Interviewer: The target is a pyridoxamine 5'-phosphate oxidase N-terminal domain-containing protein from Actinomycetes.

Target sequence: MSTYRVDPGDPDAAYLAFWRERHLCTLTTLRADGSPHVVPVGVTYDPEARIARVITRSGSAKARHVRAAGDVGARVAVCQLEGARWATLEGLGRVYEDRERVAEAERRYAERYGRQPRPNPLRVVIEIELTGALGRG

Starting minibinder: NIMQEAGVREVLFAAIDKDLDDSALSRIVAEAARGKTPKERARKALEWAIRHLEENGGDPELIAKLKAMLAAV

A model of the two together, with the target as the first chain:
Amino acid sequence: MSTYRVDPGDPDAAYLAFWRERHLCTLTTLRADGSPHVVPVGVTYDPEARIARVITRSGSAKARHVRAAGDVGARVAVCQLEGARWATLEGLGRVYEDRERVAEAERRYAERYGRQPRPNPLRVVIEIELTGALGRG
Amino acid sequence: NIMQEAGVREVLFAAIDKDLDDSALSRIVAEAARGKTPKERARKALEWAIRHLEENGGDPELIAKLKAMLAAV
């Protein structure tokens, strides 16, 4: 049994606290040729819904890579590191443009990071349906 | 992790808040990594971001904010 595997729907308190601290993350998406695209992002993690969220603009490369997978979802991962602490969330990403999902993502971003993103009609959210979690918070 | 350093992190947050594209986010980190101390890394991140925005007609309010941050480094 791996000592670093976490149930993304039922993390322990330290793992959850790490995701609530103001850490920037990386998001890995796959290009059409299968090569990884890795960029800095903010992430919010909702264990009850088993969702992680990334806000971005509609035309970003990460949004295009996720859209390319269609409704089945793009395999993606997010990771954050701080000293010996690390956490990865994995799953199937989908891009949503509707105002309700984007507004929820913006509210959660503001809650985690203490920052209000500027209003942007081109903002979208990548919702990651979580299938795995790793790390030690 | 350079992205967690307070100076570099604030540049990345400002860039994310203003929806800078993926290549700009990656370049901010890459330029910061050329610095040898946290202070130098923050300075390099800021200098690159300011130049990028000035060269590409970026938001004047963001440019002014980043310049103020640079002066405080």
């Amino acid at each position: 049994m791996s000592t670093y595997r976490v149930d993304p729907g039922d993390p322990d308190a330290a793992y959850l606290a790490f995701w609530r601290e103001r850490h920037l993350c990386t998001l890995t998406t796959l290009r059409a040729d299968g090569s990884p695209h890795v960029v800095p992002v903010g992430v919010t993690y909702d264990p009850e819904a088993r969702i992680a969220r990334v806000i971005t603009r509609s035309g970003s490369a990460k949004a295009r890579h996720v859209r390319a997978a269609g409704d089945v979802g793009a395999r993606v991962a997010v990771c954050q590191l701080e000293g010996a602490r690390w956490a990865t969330l994995e799953g199937l990403g989908r891009v949503y443009e509707d105002r309700e999902r984007v507004a929820e993502a913006e509210r959660r971003y503001a809650e985690r990071y203490g920052r209000q993103p500027r209003p942007n009609p081109l903002r979208v959210v990548i919702e990651i349906e979580l299938t795995g979690a790793l790390g030690r918070g | 992790n350079i992205m967690q350093e307070a100076g570099v992190r604030e540049v990345l947050f400002a860039a994310i808040d203003k929806d800078l594209d993926d290549s700009a986010l990656s370049r901010i980190v890459a330029e910061a990594a050329r610095g040898k101390t946290p202070k130098e890394r923050a300075r390099k991140a800021l200098e690159w971001a300011i130049r990028h925005l000035e060269e590409n007609g970026g938001d004047p309010e963001l440019i002014a904010k980043l310049k103020a941050m640079l002066a405080a480094v």

All structures and binding effects here are computed rather than measured.

The first variant changes the binder's F to R at position 13 and I to V at position 16. What happens?

Designer: Predicted binding is far weaker, so the starting design stays. In its first helix, F13 lies against the target's L24, Y113 and R115, and I16 against the target's V41 and Y109. The variant cannot be placed reliably. Arginine may repel R115 and valine may leave a gap, but their effects cannot be separated.

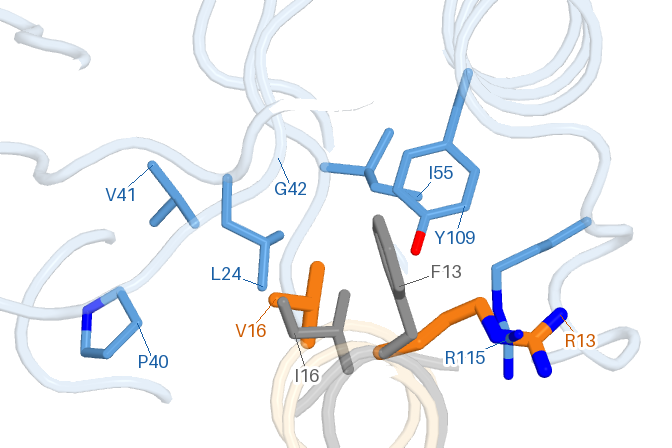
F to R at position 13 and I to V at position 16, overlaid on the earlier pose, with old side chains gray, new ones orange, and target residues including L24, Y109 and R115 blue. Here and below, any dashes link polar atoms that lie close in one sampled model; the text follows the consensus of the predictions, so the two can differ.

Interviewer: What about M to E at position 3?

Designer: It is expected to hurt, and M3 stays. From the binder's opening loop, methionine touches the target's L24, C25, T26 and P40. Glutamate yields no dependable pose, plausibly because a charge suits this largely nonpolar patch poorly.

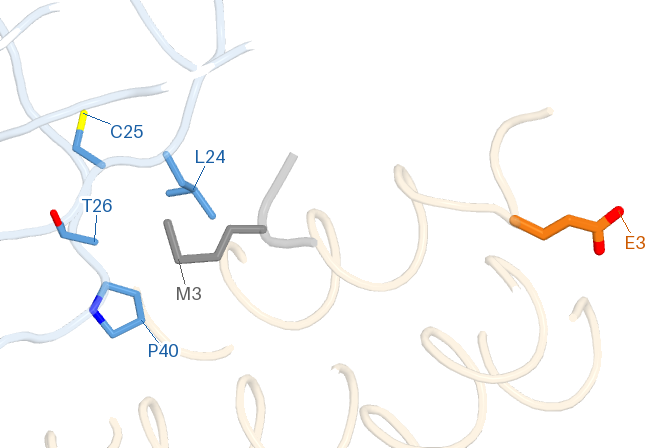
M to E at position 3, overlaid on the earlier pose beside target L24, C25, T26 and P40.

Interviewer: And S to Q at position 26?

Designer: That comes out ahead in the prediction and is carried forward. Serine, in the binder's second helix, only grazes the target's V38, V39 and P40. Glutamine hydrogen-bonds to the V38 backbone, so its extra reach probably matters. Binder D17 and L25 also gain contacts with target P117 and V39, respectively, while binder D22 loses a hydrogen bond to the target's A61 backbone.

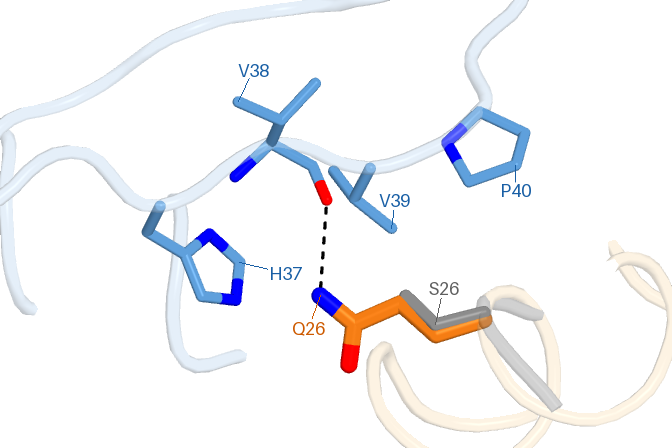
S to Q at position 26, with target H37, V38, V39 and P40.

Interviewer: How does A to S at position 14 fare, together with K to T at position 36?

Designer: The pair is predicted to strengthen binding, and both join the best design so far. Binder position 14, in the first helix, only brushes the target's R115 before and after. Loop position 36 makes no lasting target contact either way. The contacts don't explain the gain, and neither mutation can take the credit alone.

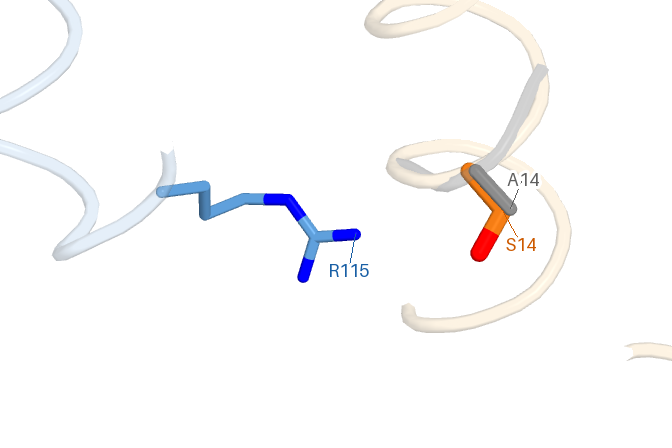
A to S at position 14, beside target R115.

Interviewer: What does F to Q at position 13 do?

Designer: It is predicted to be neutral, so F13 stays. Glutamine rests against the same target residues, L24, Y113 and R115, and binder S14 gains a hydrogen bond to R115. An aromatic ring appears dispensable here.

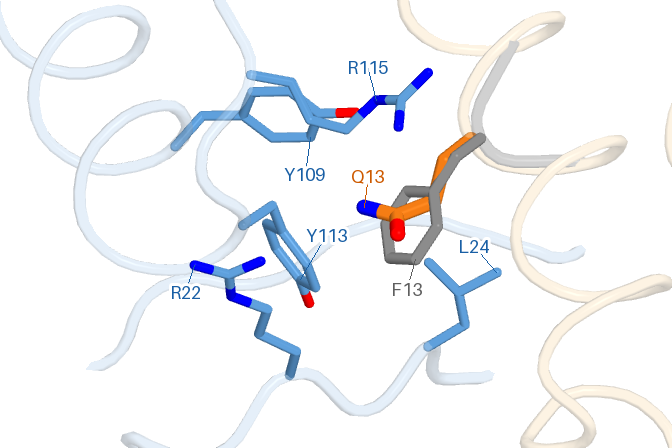
F to Q at position 13, among target R22, L24, Y109, Y113 and R115.

Interviewer: And Q to F at position 4?

Designer: Predicted binding is weaker, and the mutation is dropped. This loop glutamine touches the target's H23 and hydrogen-bonds to its backbone at L24 and L81. Phenylalanine contacts L24 and L81, but its ring cannot form those bonds, which likely explains the loss. Binder R9 also loses its hydrogen bond to the target's R22 backbone.

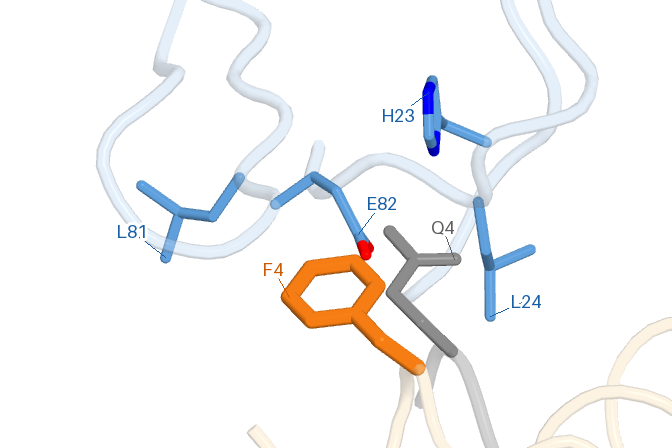
Q to F at position 4, with target H23, L24, L81 and E82.

Interviewer: What about I to L at position 16 with D to H at position 19?

Designer: That variant falls far behind in the prediction and is set aside. Binder I16 normally meets target V41 and Y109. Binder D19, in a loop, lies against target R57, hydrogen-bonds to N120 and forms a salt bridge with R123. No trustworthy pose emerges after the change. Losing a negative charge among arginines could be costly, though leucine's different shape may also contribute.

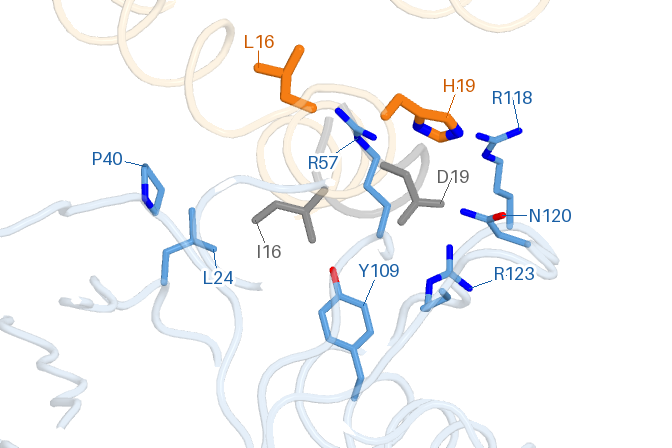
I to L at position 16 and D to H at position 19, overlaid on the earlier pose near target R57, Y109, N120 and R123.

Interviewer: How about D to G at position 17?

Designer: It is predicted to be strongly deleterious, so D17 stays. This aspartate hydrogen-bonds to the target's Y109, forms a salt bridge with R115, touches P117 and pairs backbone to backbone with R118. With glycine, the binder's placement is uncertain. Removing the side chain forfeits the charge pairing and may also loosen the first helix.

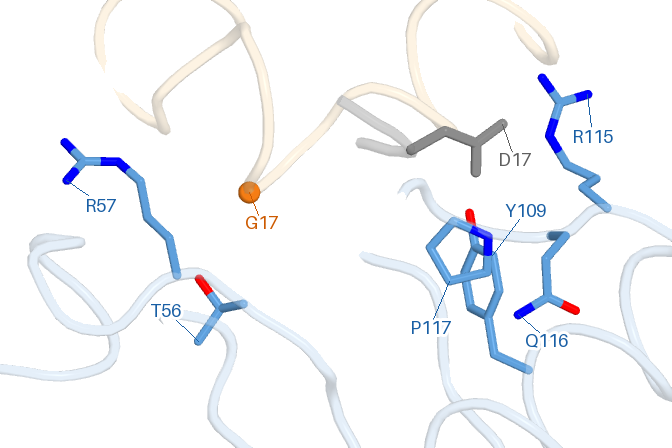
D to G at position 17, overlaid on the earlier pose near target Y109, R115 and P117.

Interviewer: What comes of L to F at position 25?

Designer: Predicted binding is much weaker, and leucine is retained. From the second helix, it sits against the target's V39 and P40. Phenylalanine gives no reliable pose, perhaps because its rigid ring fits that surface badly.

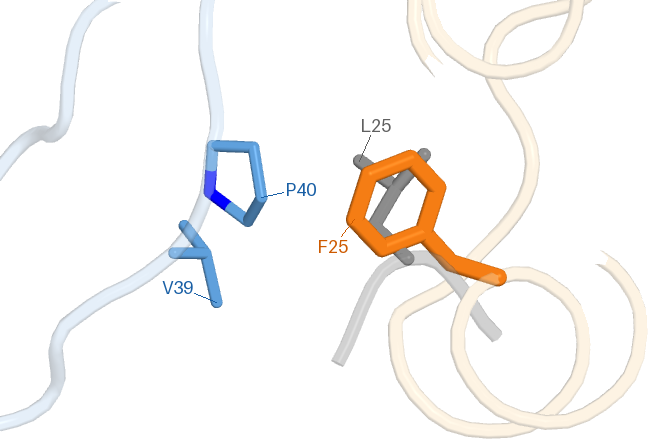
L to F at position 25, with target V39 and P40.

Interviewer: And L to I at position 25?

Designer: This too is expected to hurt badly, and is dropped. Leucine's contacts with target V39 and P40 again give way to an uncertain placement. Isoleucine is the same size but branches nearer the backbone, so the two variants suggest that shape matters here beyond being nonpolar.

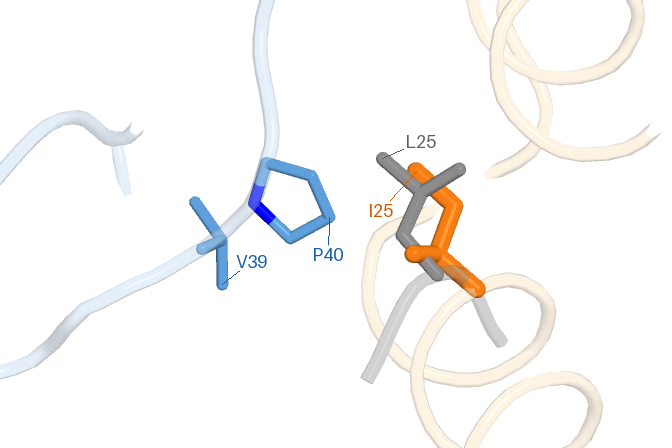
L to I at position 25, beside target V39 and P40.

Interviewer: What about Q to T at position 26?

Designer: It comes out behind in the prediction, so Q26 stays. Threonine touches the target's V39 but lacks glutamine's hydrogen bond to the V38 backbone, and binder L25 loses contact with V39. Like serine, it is probably too short to make that bond.

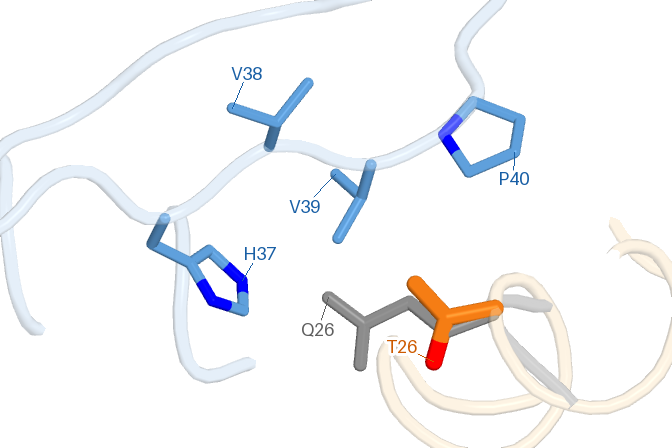
Q to T at position 26, with target H37, V38, V39 and P40.

Interviewer: How does F to V at position 13 fare?

Designer: It is predicted to weaken binding greatly and is not kept. Phenylalanine spans the target's L24, Y113 and R115, whereas valine leaves no convincing pose. Since glutamine is tolerated, the likelier problem is valine's short reach, or its branching next to the backbone, which helices tend to disfavor.

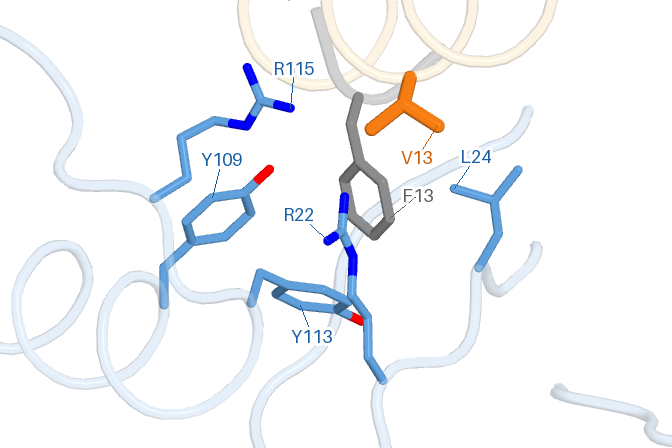
F to V at position 13, among target R22, L24, Y109, Y113 and R115.

Interviewer: And D to P at position 21?

Designer: That is predicted to be deleterious, so D21 remains. This loop aspartate forms a salt bridge with the target's R57, which proline hardly reaches. The lost charge pair is a plausible cause, and proline may also constrain the loop.

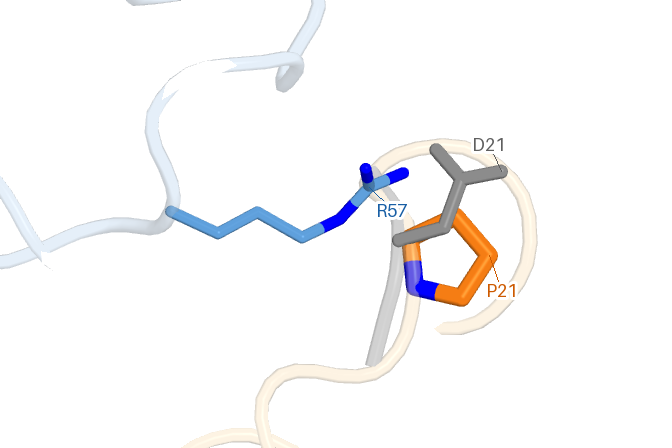
D to P at position 21, beside target R57.

Interviewer: What does K to Y at position 18 do?

Designer: Predicted binding is stronger, making this the best design so far. Lysine, ending the first helix, lies against the target's R118 and hydrogen-bonds to it through its own backbone. Tyrosine keeps the contact without that bond, and binder E61 gains a salt bridge with R118. An uncharged ring probably suits the arginine better than another positive charge does.

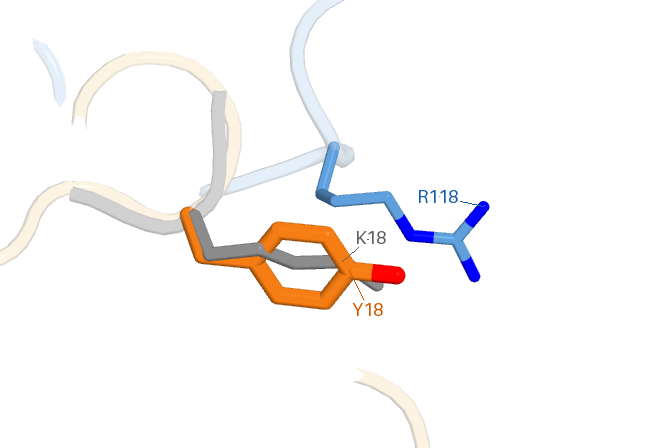
K to Y at position 18, beside target R118.

Interviewer: How about R to Q at position 27?

Designer: Predicted binding is about the same, and R27 stays. Neither side chain at this second-helix position makes steady contact with the target, which fits the outcome.

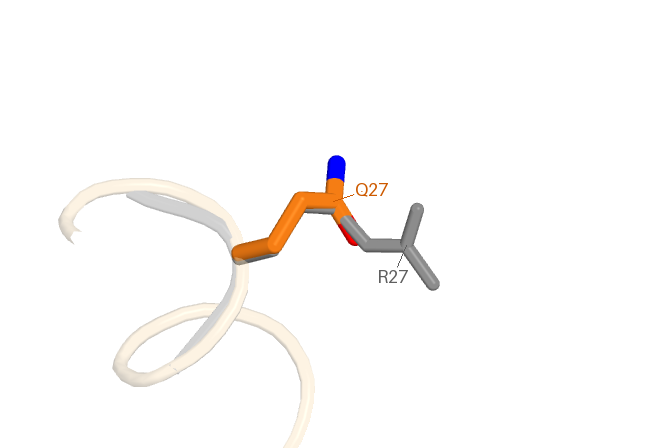
R to Q at position 27, with no target residue close enough to draw.

Interviewer: With Y18 in the binder, what does F to Q at position 13 do?

Designer: It again comes out level in the prediction and is not adopted. Glutamine keeps the contacts with target L24, Y113 and R115 and adds a hydrogen bond to Y109. Binder S14 hydrogen-bonds to target R115, while binder M3 and Q26 pick up target C25 and V39, respectively. Extra contacts need not mean stronger predicted binding.

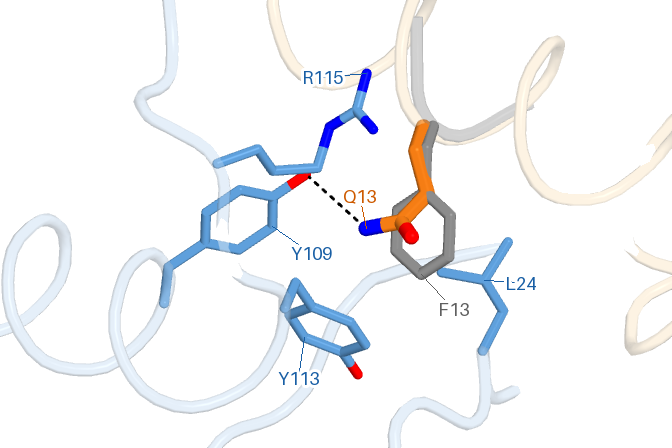
F to Q at position 13, with target L24, Y109, Y113 and R115.

Interviewer: And Y to F at position 18?

Designer: It is predicted to be neutral, so Y18 stays. Both rings lie against the target's R118, suggesting that the hydroxyl adds little. Binder N1 loses its hydrogen bond to the target's L81 backbone without evident cost.

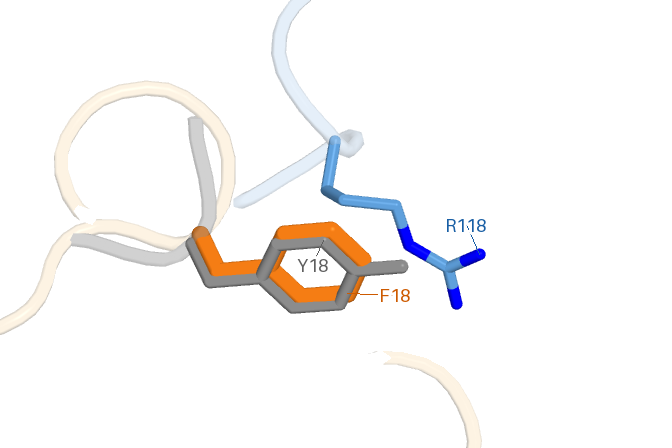
Y to F at position 18, beside target R118.

Interviewer: What about F to L at position 13?

Designer: It is predicted to be beneficial and is kept. Leucine retains the contacts with target L24, Y113 and R115 and adds Y109. Binder S14 gains a hydrogen bond to target R115, and binder Q26 a contact with target V39. Meanwhile, binder M3 loses target L24, and binder E61 its salt bridge with target R118. Leucine may fit more comfortably than the ring while offering the reach that valine lacks.

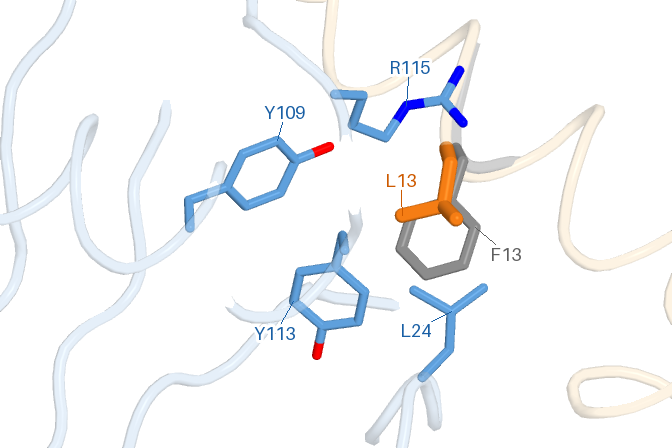
F to L at position 13, with target L24, Y109, Y113 and R115.

Interviewer: Which design is best overall?

Designer: The one combining F to L at position 13, A to S at position 14, K to Y at position 18, S to Q at position 26 and K to T at position 36. Its predicted binding is far stronger than the starting design's, and its interface is modelled with confidence.

Final sequence: NIMQEAGVREVLLSAIDYDLDDSALQRIVAEAARGTTPKERARKALEWAIRHLEENGGDPELIAKLKAMLAAV

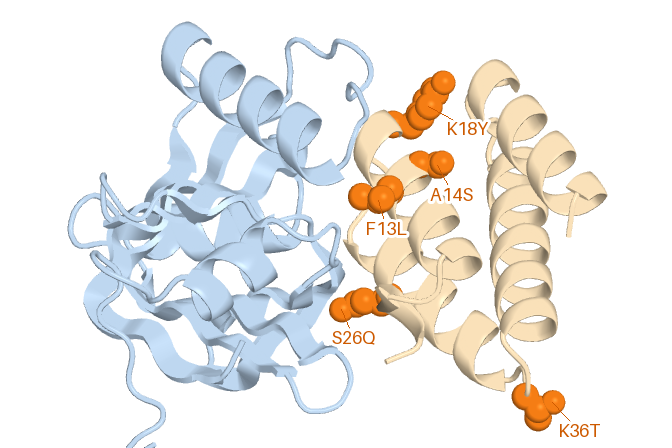
The whole final complex, with the target pale blue, the binder pale orange and side chains that differ from the start as orange spheres.

Interviewer: What does this target want from a binder?

Designer: The predictions favor well-shaped nonpolar side chains over the target's L24, V39, P40, V41 and Y109. The binder supplies M3, L12, L13, I16 and L25, with leucine the best of those tried at positions 13 and 25.

They also favor acidic residues facing the target's positive charges. Binder E10 and D17 pair with target R115, binder D19 with target R123, and binder D22 with target K62, and aspartate is preferred to proline at binder position 21. Beside target R118, an aromatic ring at binder position 18 does better than lysine. Glutamines at binder positions 4 and 26 supply hydrogen bonds to the target's backbone.

In the binder, the predictions argue against glutamate at position 3, phenylalanine at 4, valine at 13, glycine at 17, phenylalanine or isoleucine at 25, and short side chains at 26. Positions 16 and 19 change only in paired mutations, so their individual needs are less certain.